# Nanobody swaps against an Acinetobacter phage protein

The target was a putative phage DNA packaging protein from Acinetobacter, possibly a single domain of it.

Target sequence: MSIVDLHEVKRHLHYADDSNDASLKSFIVAANAIIKNYITDNFGSEYPSAIKQAALLLIEYWEQHRKDGGEVSVNGNYLPIPVLSLLNLYRKPTV

Starting nanobody: QWQLVESGGGLVQAGGSLRLSCTASGFPVSTAINGWYRQTAGNEREWVAFITPLGSLYYADSVKGRFTISRDNAKNTVYLQMNSLKPEDTAVYYCATNSRSRPTEMSWGQGTPVTVSS

The predicted pose of the binder on its target:
């Protein structure tokens, strides 16, 4: 179950055509796996707004880097801090 | 050397408005994720809003529809327009910046206190 789908991502980025669909689908799969591995809370079919926004922000971060001609690493070890700020609401600290 | 300076905080009655400003030096605000966090005593800093280089806007649910983040690239300044303020919006507000070249780092301003009286 994907946190966000292609339609949501394209609407968020204001993409009107299919020219970027392959890269966006790859980013959606990667964001889904990374975010689910990072958070400790479980959700059924509905994700909180913060988790959906974190996925959109992460995909936008990767997409902007790709369009700037850079190599995009979808490595979960180097997530931007703004993404972590949203995700940490749903990660139990080690206490 | 990146510096962020907030201004515009103060005391306001519930239902009122304030506009916070964050002027950056050392980097163009248009190249980074810029945002606002807030912190109440005894709690961790809470995310409020982000604006990205592409101009995408992100908001915490608690402020959505009431707060607007924006930027003026010519003045190298990020704004937070806070409308319909509630006592629970009382906090120290921090401007923050995250660059793509250092995604695991965040630069912070000094904080500007906002008090919303009932």
């Amino acid at each position: 179950m994907s946190i966000v789908d292609l339609h949501e991502v394209k609407r968020h980025l204001h993409y009107a055509d299919d020219s970027n669909d392959a890269s966006l689908k790859s980013f959606i799969v990667a964001a889904n796996a990374i975010i689910k591995n990072y958070i400790t809370d479980n959700f059924g079919s509905e994700y909180p707004s913060a988790i959906k926004q974190a996925a959109l922000l992460l995909i936008e971060y990767w997409e902007q880097h790709r369009k700037d001609g850079g190599e995009v690493s979808v490595n979960g070890n180097y997530l931007p801090i703004p993404v972590l700020s949203l995700l940490n609401l749903y990660r139990k600290p080690t206490v | 050397q990146w510096q962020l300076v907030e201004s515009g905080g103060g005391l306001v009655q519930a239902g009122g408005s304030l506009r916070l400003s964050c002027t950056a030096s050392g980097f163009p605000v248009s190249t980074a994720i810029n945002g606002w966090y807030r912190q109440t005593a005894g709690n961790e800093r809470e995310w409020v809003a982000f604006i990205t280089p592409l101009g995408s806007l992100y908001y915490a649910d608690s402020v959505k529809g009431r707060f607007t983040i924006s930027r003026d690239n010519a003045k190298n300044t990020v704004y937070l327009q806070m409308n319909s303020l509630k006592p629970e919006d009382t906090a120290v507000y921090y401007c923050a910046t995250n660059s793509r070249s250092r995604p695991t780092e965040m630069s912070w301003g000094q904080g500007t206190p906002v008090t919303v009286s009932s």

All structures and changes in binding described here were computed, not measured. Residues are numbered sequentially along each chain, not by an antibody scheme.

The starting nanobody lay against a mostly helical surface. In CDR2, Thr52, Ser56 and Tyr58 all hydrogen-bonded to target Glu60, and Tyr58 also bonded to target His12 and rested on target Gln53, Leu56 and Leu57. Binder Ile33, Trp47, Phe50, Asn98 and Met106 covered a hydrophobic patch formed by target Leu57, Ile81, Pro82 and Leu86. In CDR3, Arg100 formed a salt bridge with target Asp68, and Pro103 sat against target Tyr61 and Pro80. Each trial was compared with the best design so far, called the parent sequence.

Trial 1. Pro103Val + Met106Ile, compared with the parent sequence, was predicted to reduce affinity greatly. Binder Pro103 had shared a backbone hydrogen bond with target Ile81, and binder Met106 had covered target Ile81 and Pro82. The variant could not be placed reliably. Proline restricts the backbone, so its removal may have loosened CDR3, though either swap could have been responsible.

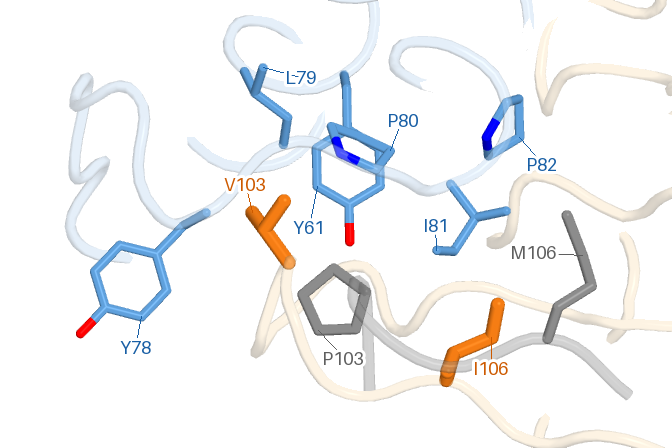
Pro103Val + Met106Ile near target Tyr61, Pro80, Ile81 and Pro82, with old side chains gray, new ones orange and target residues blue. Each close-up shows one of several predicted models, with close polar atoms joined by dashes; a bond that most other predictions lack is treated as absent in the text.

Trial 2. The Thr52Val + Tyr58Leu variant was expected to bind less strongly. Binder Val52 touched target Leu57, and binder Leu58 touched target Gln53 and Leu86, but neither side chain can hydrogen-bond. Binder Ser56 also let go of target Glu60, so the new hydrophobic contacts apparently could not repay the loss of that carboxylate's partners.

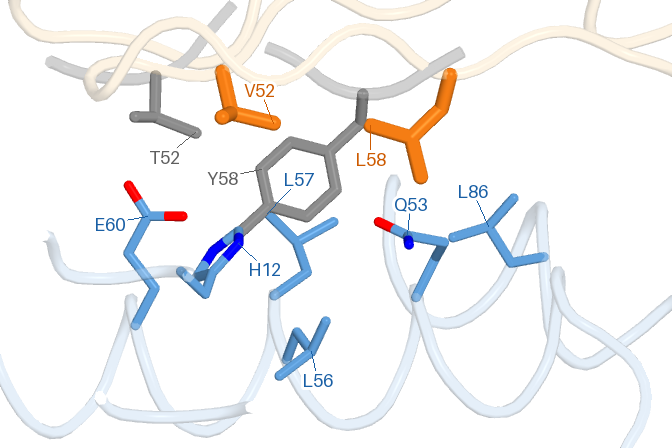
Thr52Val + Tyr58Leu with target His12, Gln53, Leu57, Glu60 and Leu86.

Trial 3. For the Arg100Asp + Met106Phe variant, predicted binding deteriorated sharply. No dependable pose emerged. Aspartate may have been repelled by target Asp68, the arginine's former partner, while a rigid ring may have fitted target Ile81 and Pro82 less well than flexible methionine.

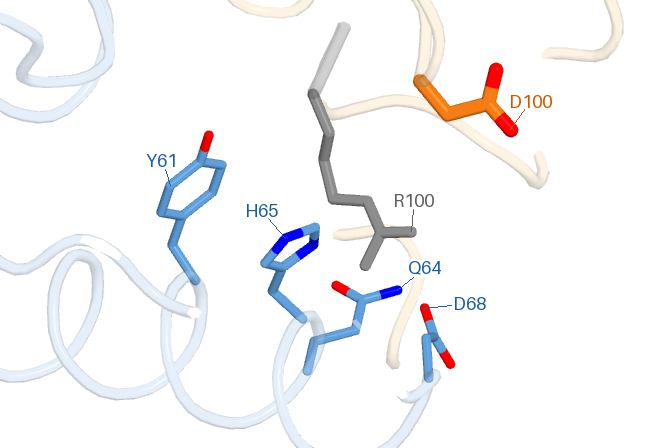
Arg100Asp, laid onto the earlier pose, with target Tyr61, Gln64, His65 and Asp68.

Trial 4. Tyr58Asn + Arg100His was predicted to lower affinity far below the parent's. The short binder Asn58 only grazed target Gln53 and Leu57 and lacked tyrosine's bonds to target His12 and Glu60. Binder His100 stayed on target Tyr61 but traded the salt bridge for a hydrogen bond, so both positions plausibly contributed.

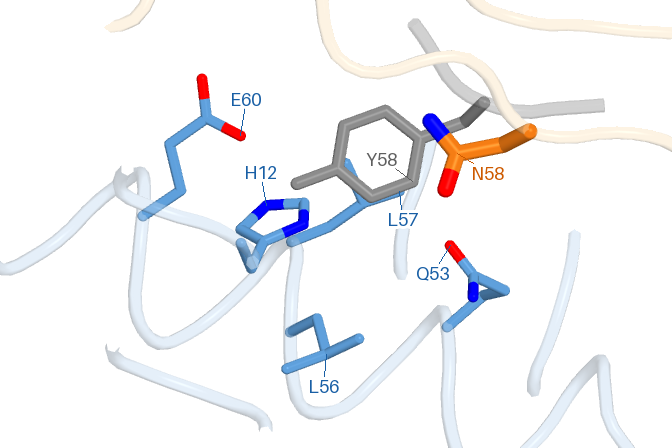
Tyr58Asn with target His12, Gln53, Leu57 and Glu60.

Trial 5. The Phe50Leu + Pro103Leu variant was predicted to bind much less strongly. Binder Phe50 had spanned target Leu57, Pro82 and Leu86, and the variant's placement was uncertain. Leucine kept both positions hydrophobic, but perhaps supplied neither the ring's breadth nor the proline's stiffness.

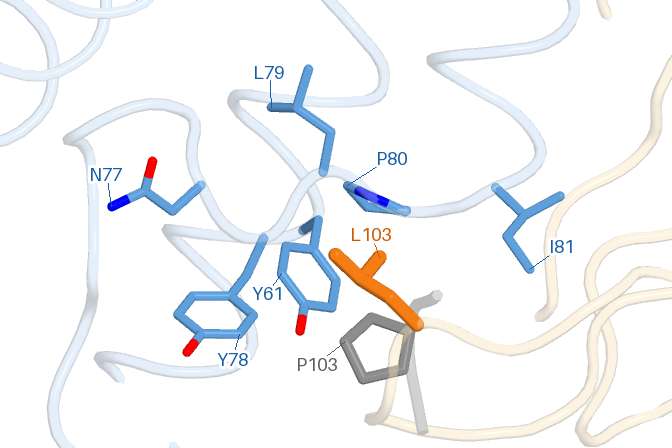
Pro103Leu with target Tyr61, Tyr78, Pro80 and Ile81.

Trial 6. For the Phe50Trp + Arg100His variant, modelled binding deteriorated. Although larger, binder Trp50 kept only target Pro82 among the phenylalanine's partners, suggesting a poorer fit. Binder His100 held target Tyr61 by packing and a backbone hydrogen bond, but no longer reached target Gln64 or Asp68.

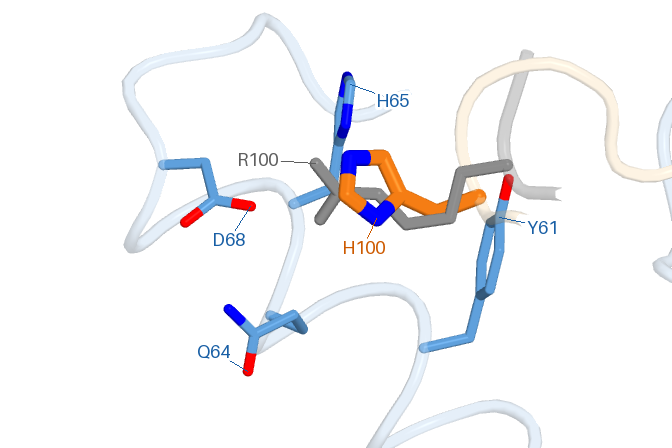
Arg100His with target Tyr61, Gln64, His65 and Asp68.

Trial 7. Pro53Leu + Pro103Gln was predicted to reduce affinity severely. Binder Pro53 had leaned on target Gln64, and binder Pro103 on target Tyr61 and Pro80. Both loops may have become more flexible, but there was no trustworthy pose in which to check this.

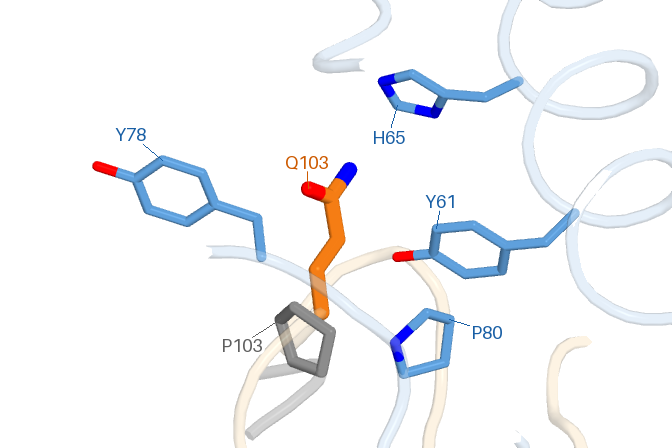
Pro103Gln with target Tyr61, His65, Tyr78 and Pro80.

Trial 8. The Arg100Thr + Thr104Arg variant was predicted to bind more strongly, and it became the parent sequence. Binder Thr100 gave up the salt bridge but stayed against target Tyr61, adding a backbone hydrogen bond to it. Binder Arg104 lay on target Tyr78, as threonine had. Arginine can pair favorably with aromatic rings, though the contacts alone did not explain the gain.

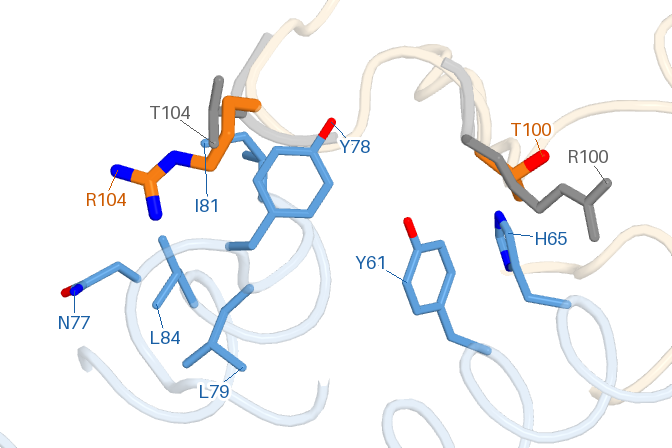
Arg100Thr + Thr104Arg with target Tyr61, His65, Tyr78 and Ile81.

Trial 9. For the Leu54Asp + Pro103Val variant, computed binding deteriorated greatly. Binder Leu54 had touched target Glu60, so aspartate risked bringing like charges together. With the proline also gone and no reliable pose, the two effects could not be separated.

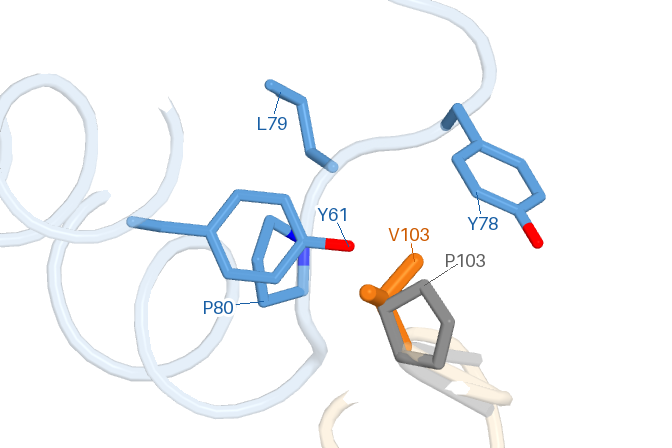
Pro103Val, laid onto the earlier pose, with target Tyr61, Tyr78 and Pro80.

Trial 10. Leu54Lys + Thr100Arg was predicted to enhance affinity, and both swaps were carried forward. Where leucine had touched target Glu60, binder Lys54 lay against target Leu13 and hydrogen-bonded to its backbone. The restored binder Arg100 regained the salt bridge to target Asp68 and bonded to target His65. Either long, positive side chain could have helped by reaching these polar partners.

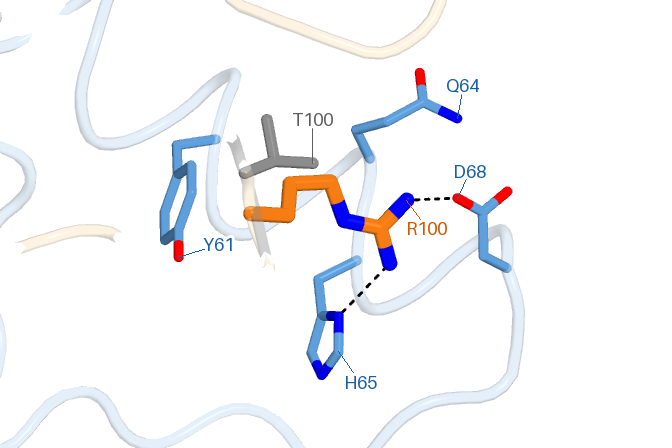
Thr100Arg with target Tyr61, Gln64, His65 and Asp68.

Trial 11. The Thr52Ser + Arg100Tyr variant was expected to bind less strongly. Binder Ser52 kept the hydrogen bond to target Glu60 without threonine's packing. Binder Tyr100 also bonded to that glutamate and lay against target Tyr61 and Gln64, but left target His65 and Asp68. Those lost interactions may have been worth more than the new ones.

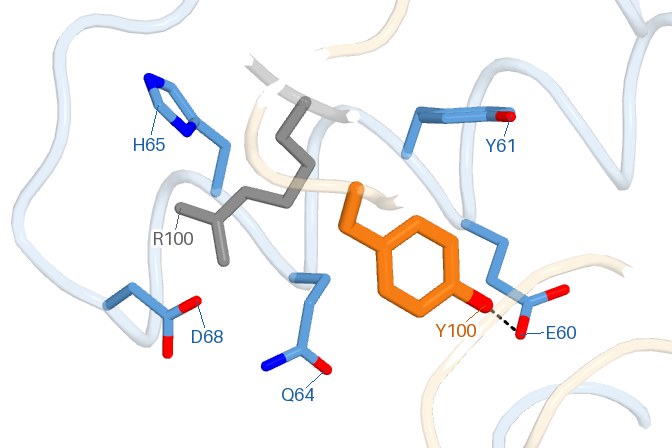
Arg100Tyr with target Glu60, Tyr61, Gln64, His65 and Asp68.

Trial 12. For the Ile33Met + Tyr58Arg variant, predicted binding deteriorated steeply. No convincing arrangement was found. Binder Ile33 had rested on target Pro82, and binder Tyr58 partly on target Leu56 and Leu57, a nonpolar surface likely to suit a charged arginine poorly.

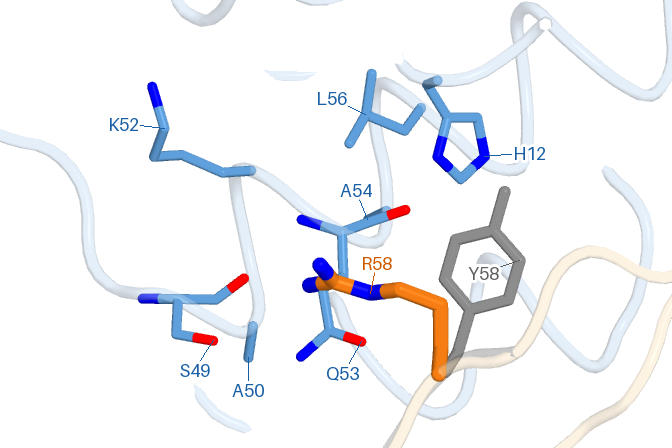
Tyr58Arg, laid onto the earlier pose, with target His12, Lys52, Gln53 and Leu56.

Trial 13. Ser56Glu + Pro103Asn was predicted to reduce affinity greatly. The variant had no reliable pose. Glutamate replaced a hydrogen-bond partner of target Glu60 with a potentially repulsive charge, while asparagine may have relaxed the loop beside target Pro80 and Ile81.

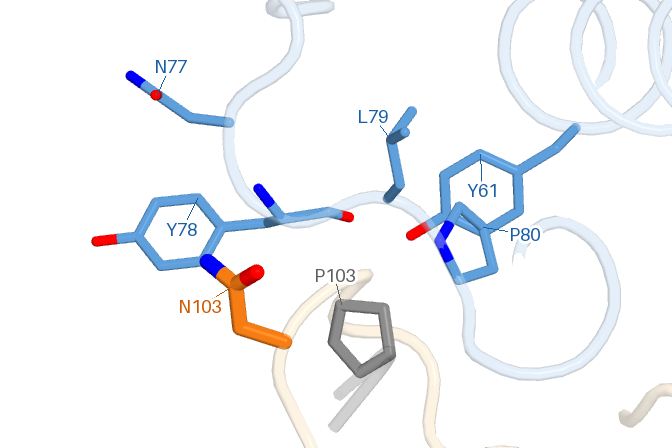
Pro103Asn, laid onto the earlier pose, with target Tyr61, Tyr78 and Pro80.

Trial 14. The Tyr58His + Arg100Lys variant was expected to bind far less strongly. Binder His58 retained only the contact with target Leu57, and binder Lys100 touched target Ile81 instead of target His65 and Asp68. Keeping a ring and a positive charge was apparently insufficient without the original reach and hydrogen-bond geometry.

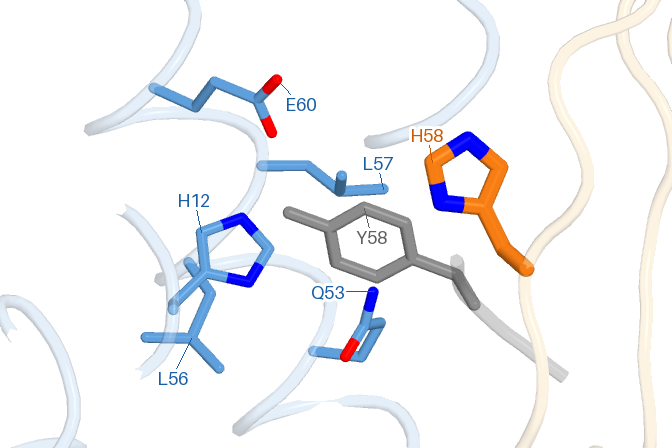
Tyr58His with target His12, Gln53, Leu57 and Glu60.

Trial 15. For the Tyr58Val + Arg100Ser variant, modelled binding deteriorated sharply. Binder Val58 touched target Gln53 and Leu86 without hydrogen-bonding, and neighboring Phe50 lost target Leu57 and Leu86. Binder Ser100 contacted target Tyr61 and His65 but could form no salt bridge. The smaller residues seemed to cost both polar and hydrophobic contact.

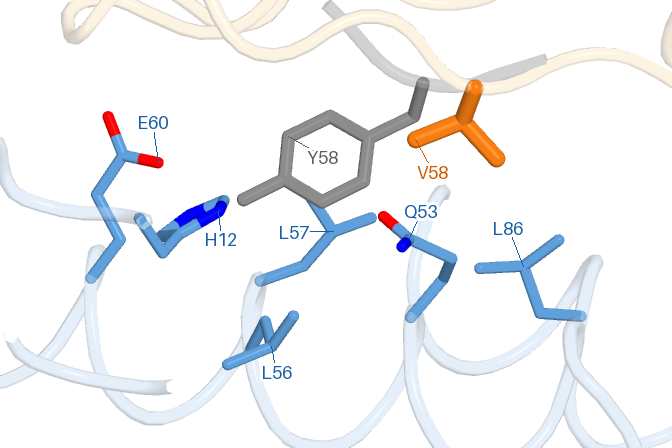
Tyr58Val with target His12, Gln53, Glu60 and Leu86.

Trial 16. Thr52Ser + Arg104Thr was predicted to leave affinity far below the parent's. Binder Ser52 still bonded to target Glu60, and binder Thr104 still met target Tyr78. Packing between binder position 52 and target Glu60 disappeared, as did that between binder Phe50 and target Leu57, but such modest changes did not explain so large a drop. Together with trial 8, the result suggested that Arg104 was useful.

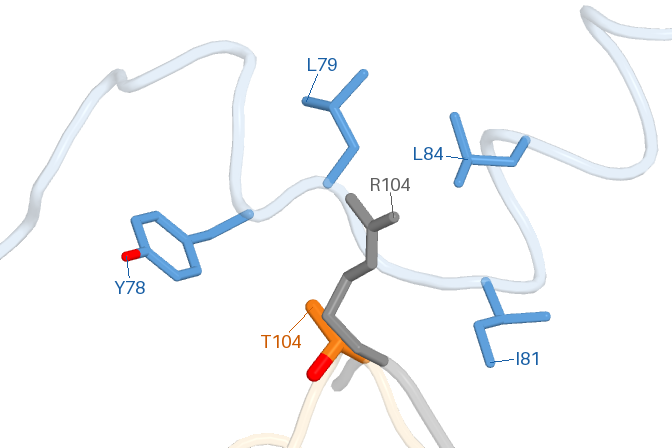
Arg104Thr with target Tyr78, Leu79, Ile81 and Leu84.

Trial 17. The Ser56Gly + Arg100Tyr variant was predicted to bind much less strongly. Binder Tyr100 made the same contacts as in trial 11, while binder Gly56 had no hydroxyl for target Glu60 and made no lasting contact. That loss may have deepened the decline, as may the approach of binder Lys54 to the like-charged target Lys67.

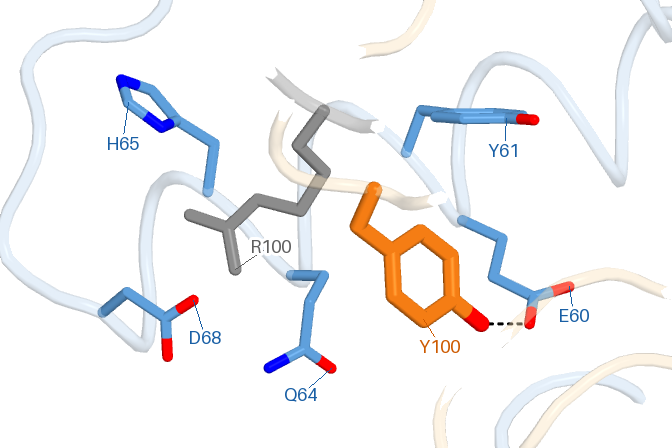
Arg100Tyr with target Glu60, Tyr61, Gln64 and Asp68.

Trial 18. For the Thr52Ser + Lys54Leu variant, computed binding deteriorated. Binder Ser52 kept its hydrogen bond. Binder Leu54 touched target Leu13 and Glu60, bonding to the latter through its backbone, but lacked lysine's bond to the target Leu13 backbone. Binder Arg100 also lost its bond to target His65, so weaker polar anchoring was a possible cause.

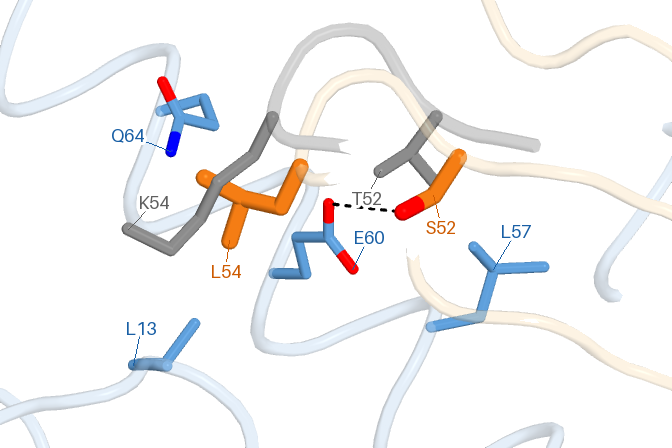
Thr52Ser + Lys54Leu with target Leu13, Leu57, Glu60 and Gln64.

Trial 19. Thr52Ser + Asn98Trp was predicted to enhance affinity, and both swaps were kept. Binder Asn98 had touched only target Pro82, whereas tryptophan spread across target Tyr61, Pro80, Ile81 and Pro82. Binder Ser52 still bonded to target Glu60, though binder Pro103 lost target Pro80 and Ile81, and binder Lys54 came off target Leu13. Since Thr52Ser had otherwise appeared only in predicted losses, the broad indole ring was the likelier source of the gain, although it was never tested alone.

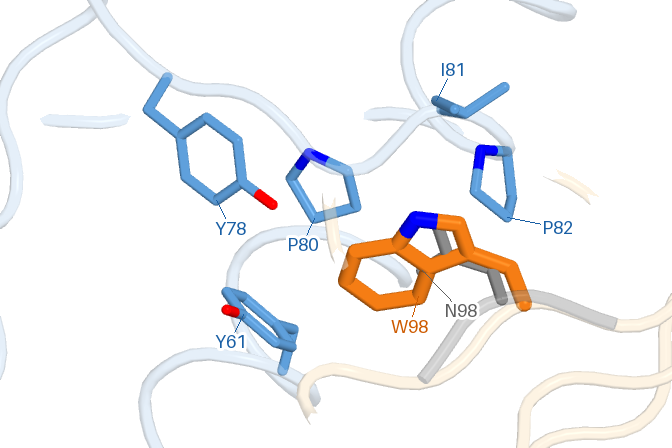
Asn98Trp with target Tyr61, Pro80, Ile81 and Pro82.

The best design overall carried Thr52Ser + Leu54Lys + Asn98Trp + Thr104Arg. It was predicted to bind far better than the start, with a confidently modelled interface.

Final nanobody: QWQLVESGGGLVQAGGSLRLSCTASGFPVSTAINGWYRQTAGNEREWVAFISPKGSLYYADSVKGRFTISRDNAKNTVYLQMNSLKPEDTAVYYCATWSRSRPREMSWGQGTPVTVSS

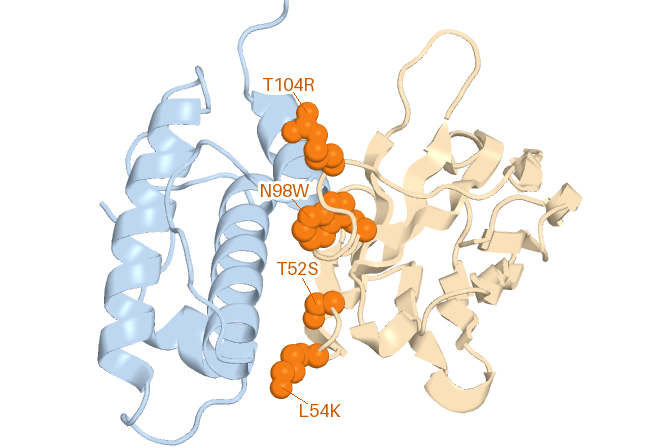
The whole final complex, with the target pale blue, the binder pale orange and side chains that differ from the start as orange spheres.

The predictions favored a binder that surrounded target Glu60 with hydroxyl groups: serine or threonine at position 52, serine at 56 and tyrosine at 58, the last also bonding to target His12 and covering nearby leucines. They also favored aromatic cover around target Pro82, from binder Phe50 and Trp98, supported by binder Ile33, Trp47 and Met106. Arginine was generally preferred at binder position 100, near target Tyr61 and His65, though threonine appeared there in one predicted improvement. Binder Lys54 and Arg104 accompanied predicted gains but had no clear contacts in the final model, leaving their roles uncertain.

The predictions disfavored replacing binder Tyr58 or Phe50, removing the hydroxyl of binder Ser56, and placing acidic residues at binder positions 54, 56 or 100, near the target's own carboxylates. Every variant lacking binder Pro103 lost its reliable pose, yet the final design did without that residue's contacts, suggesting a role in shaping CDR3. Because swaps always came in pairs, these preferences remain inferences, firmest where they recurred with different partners.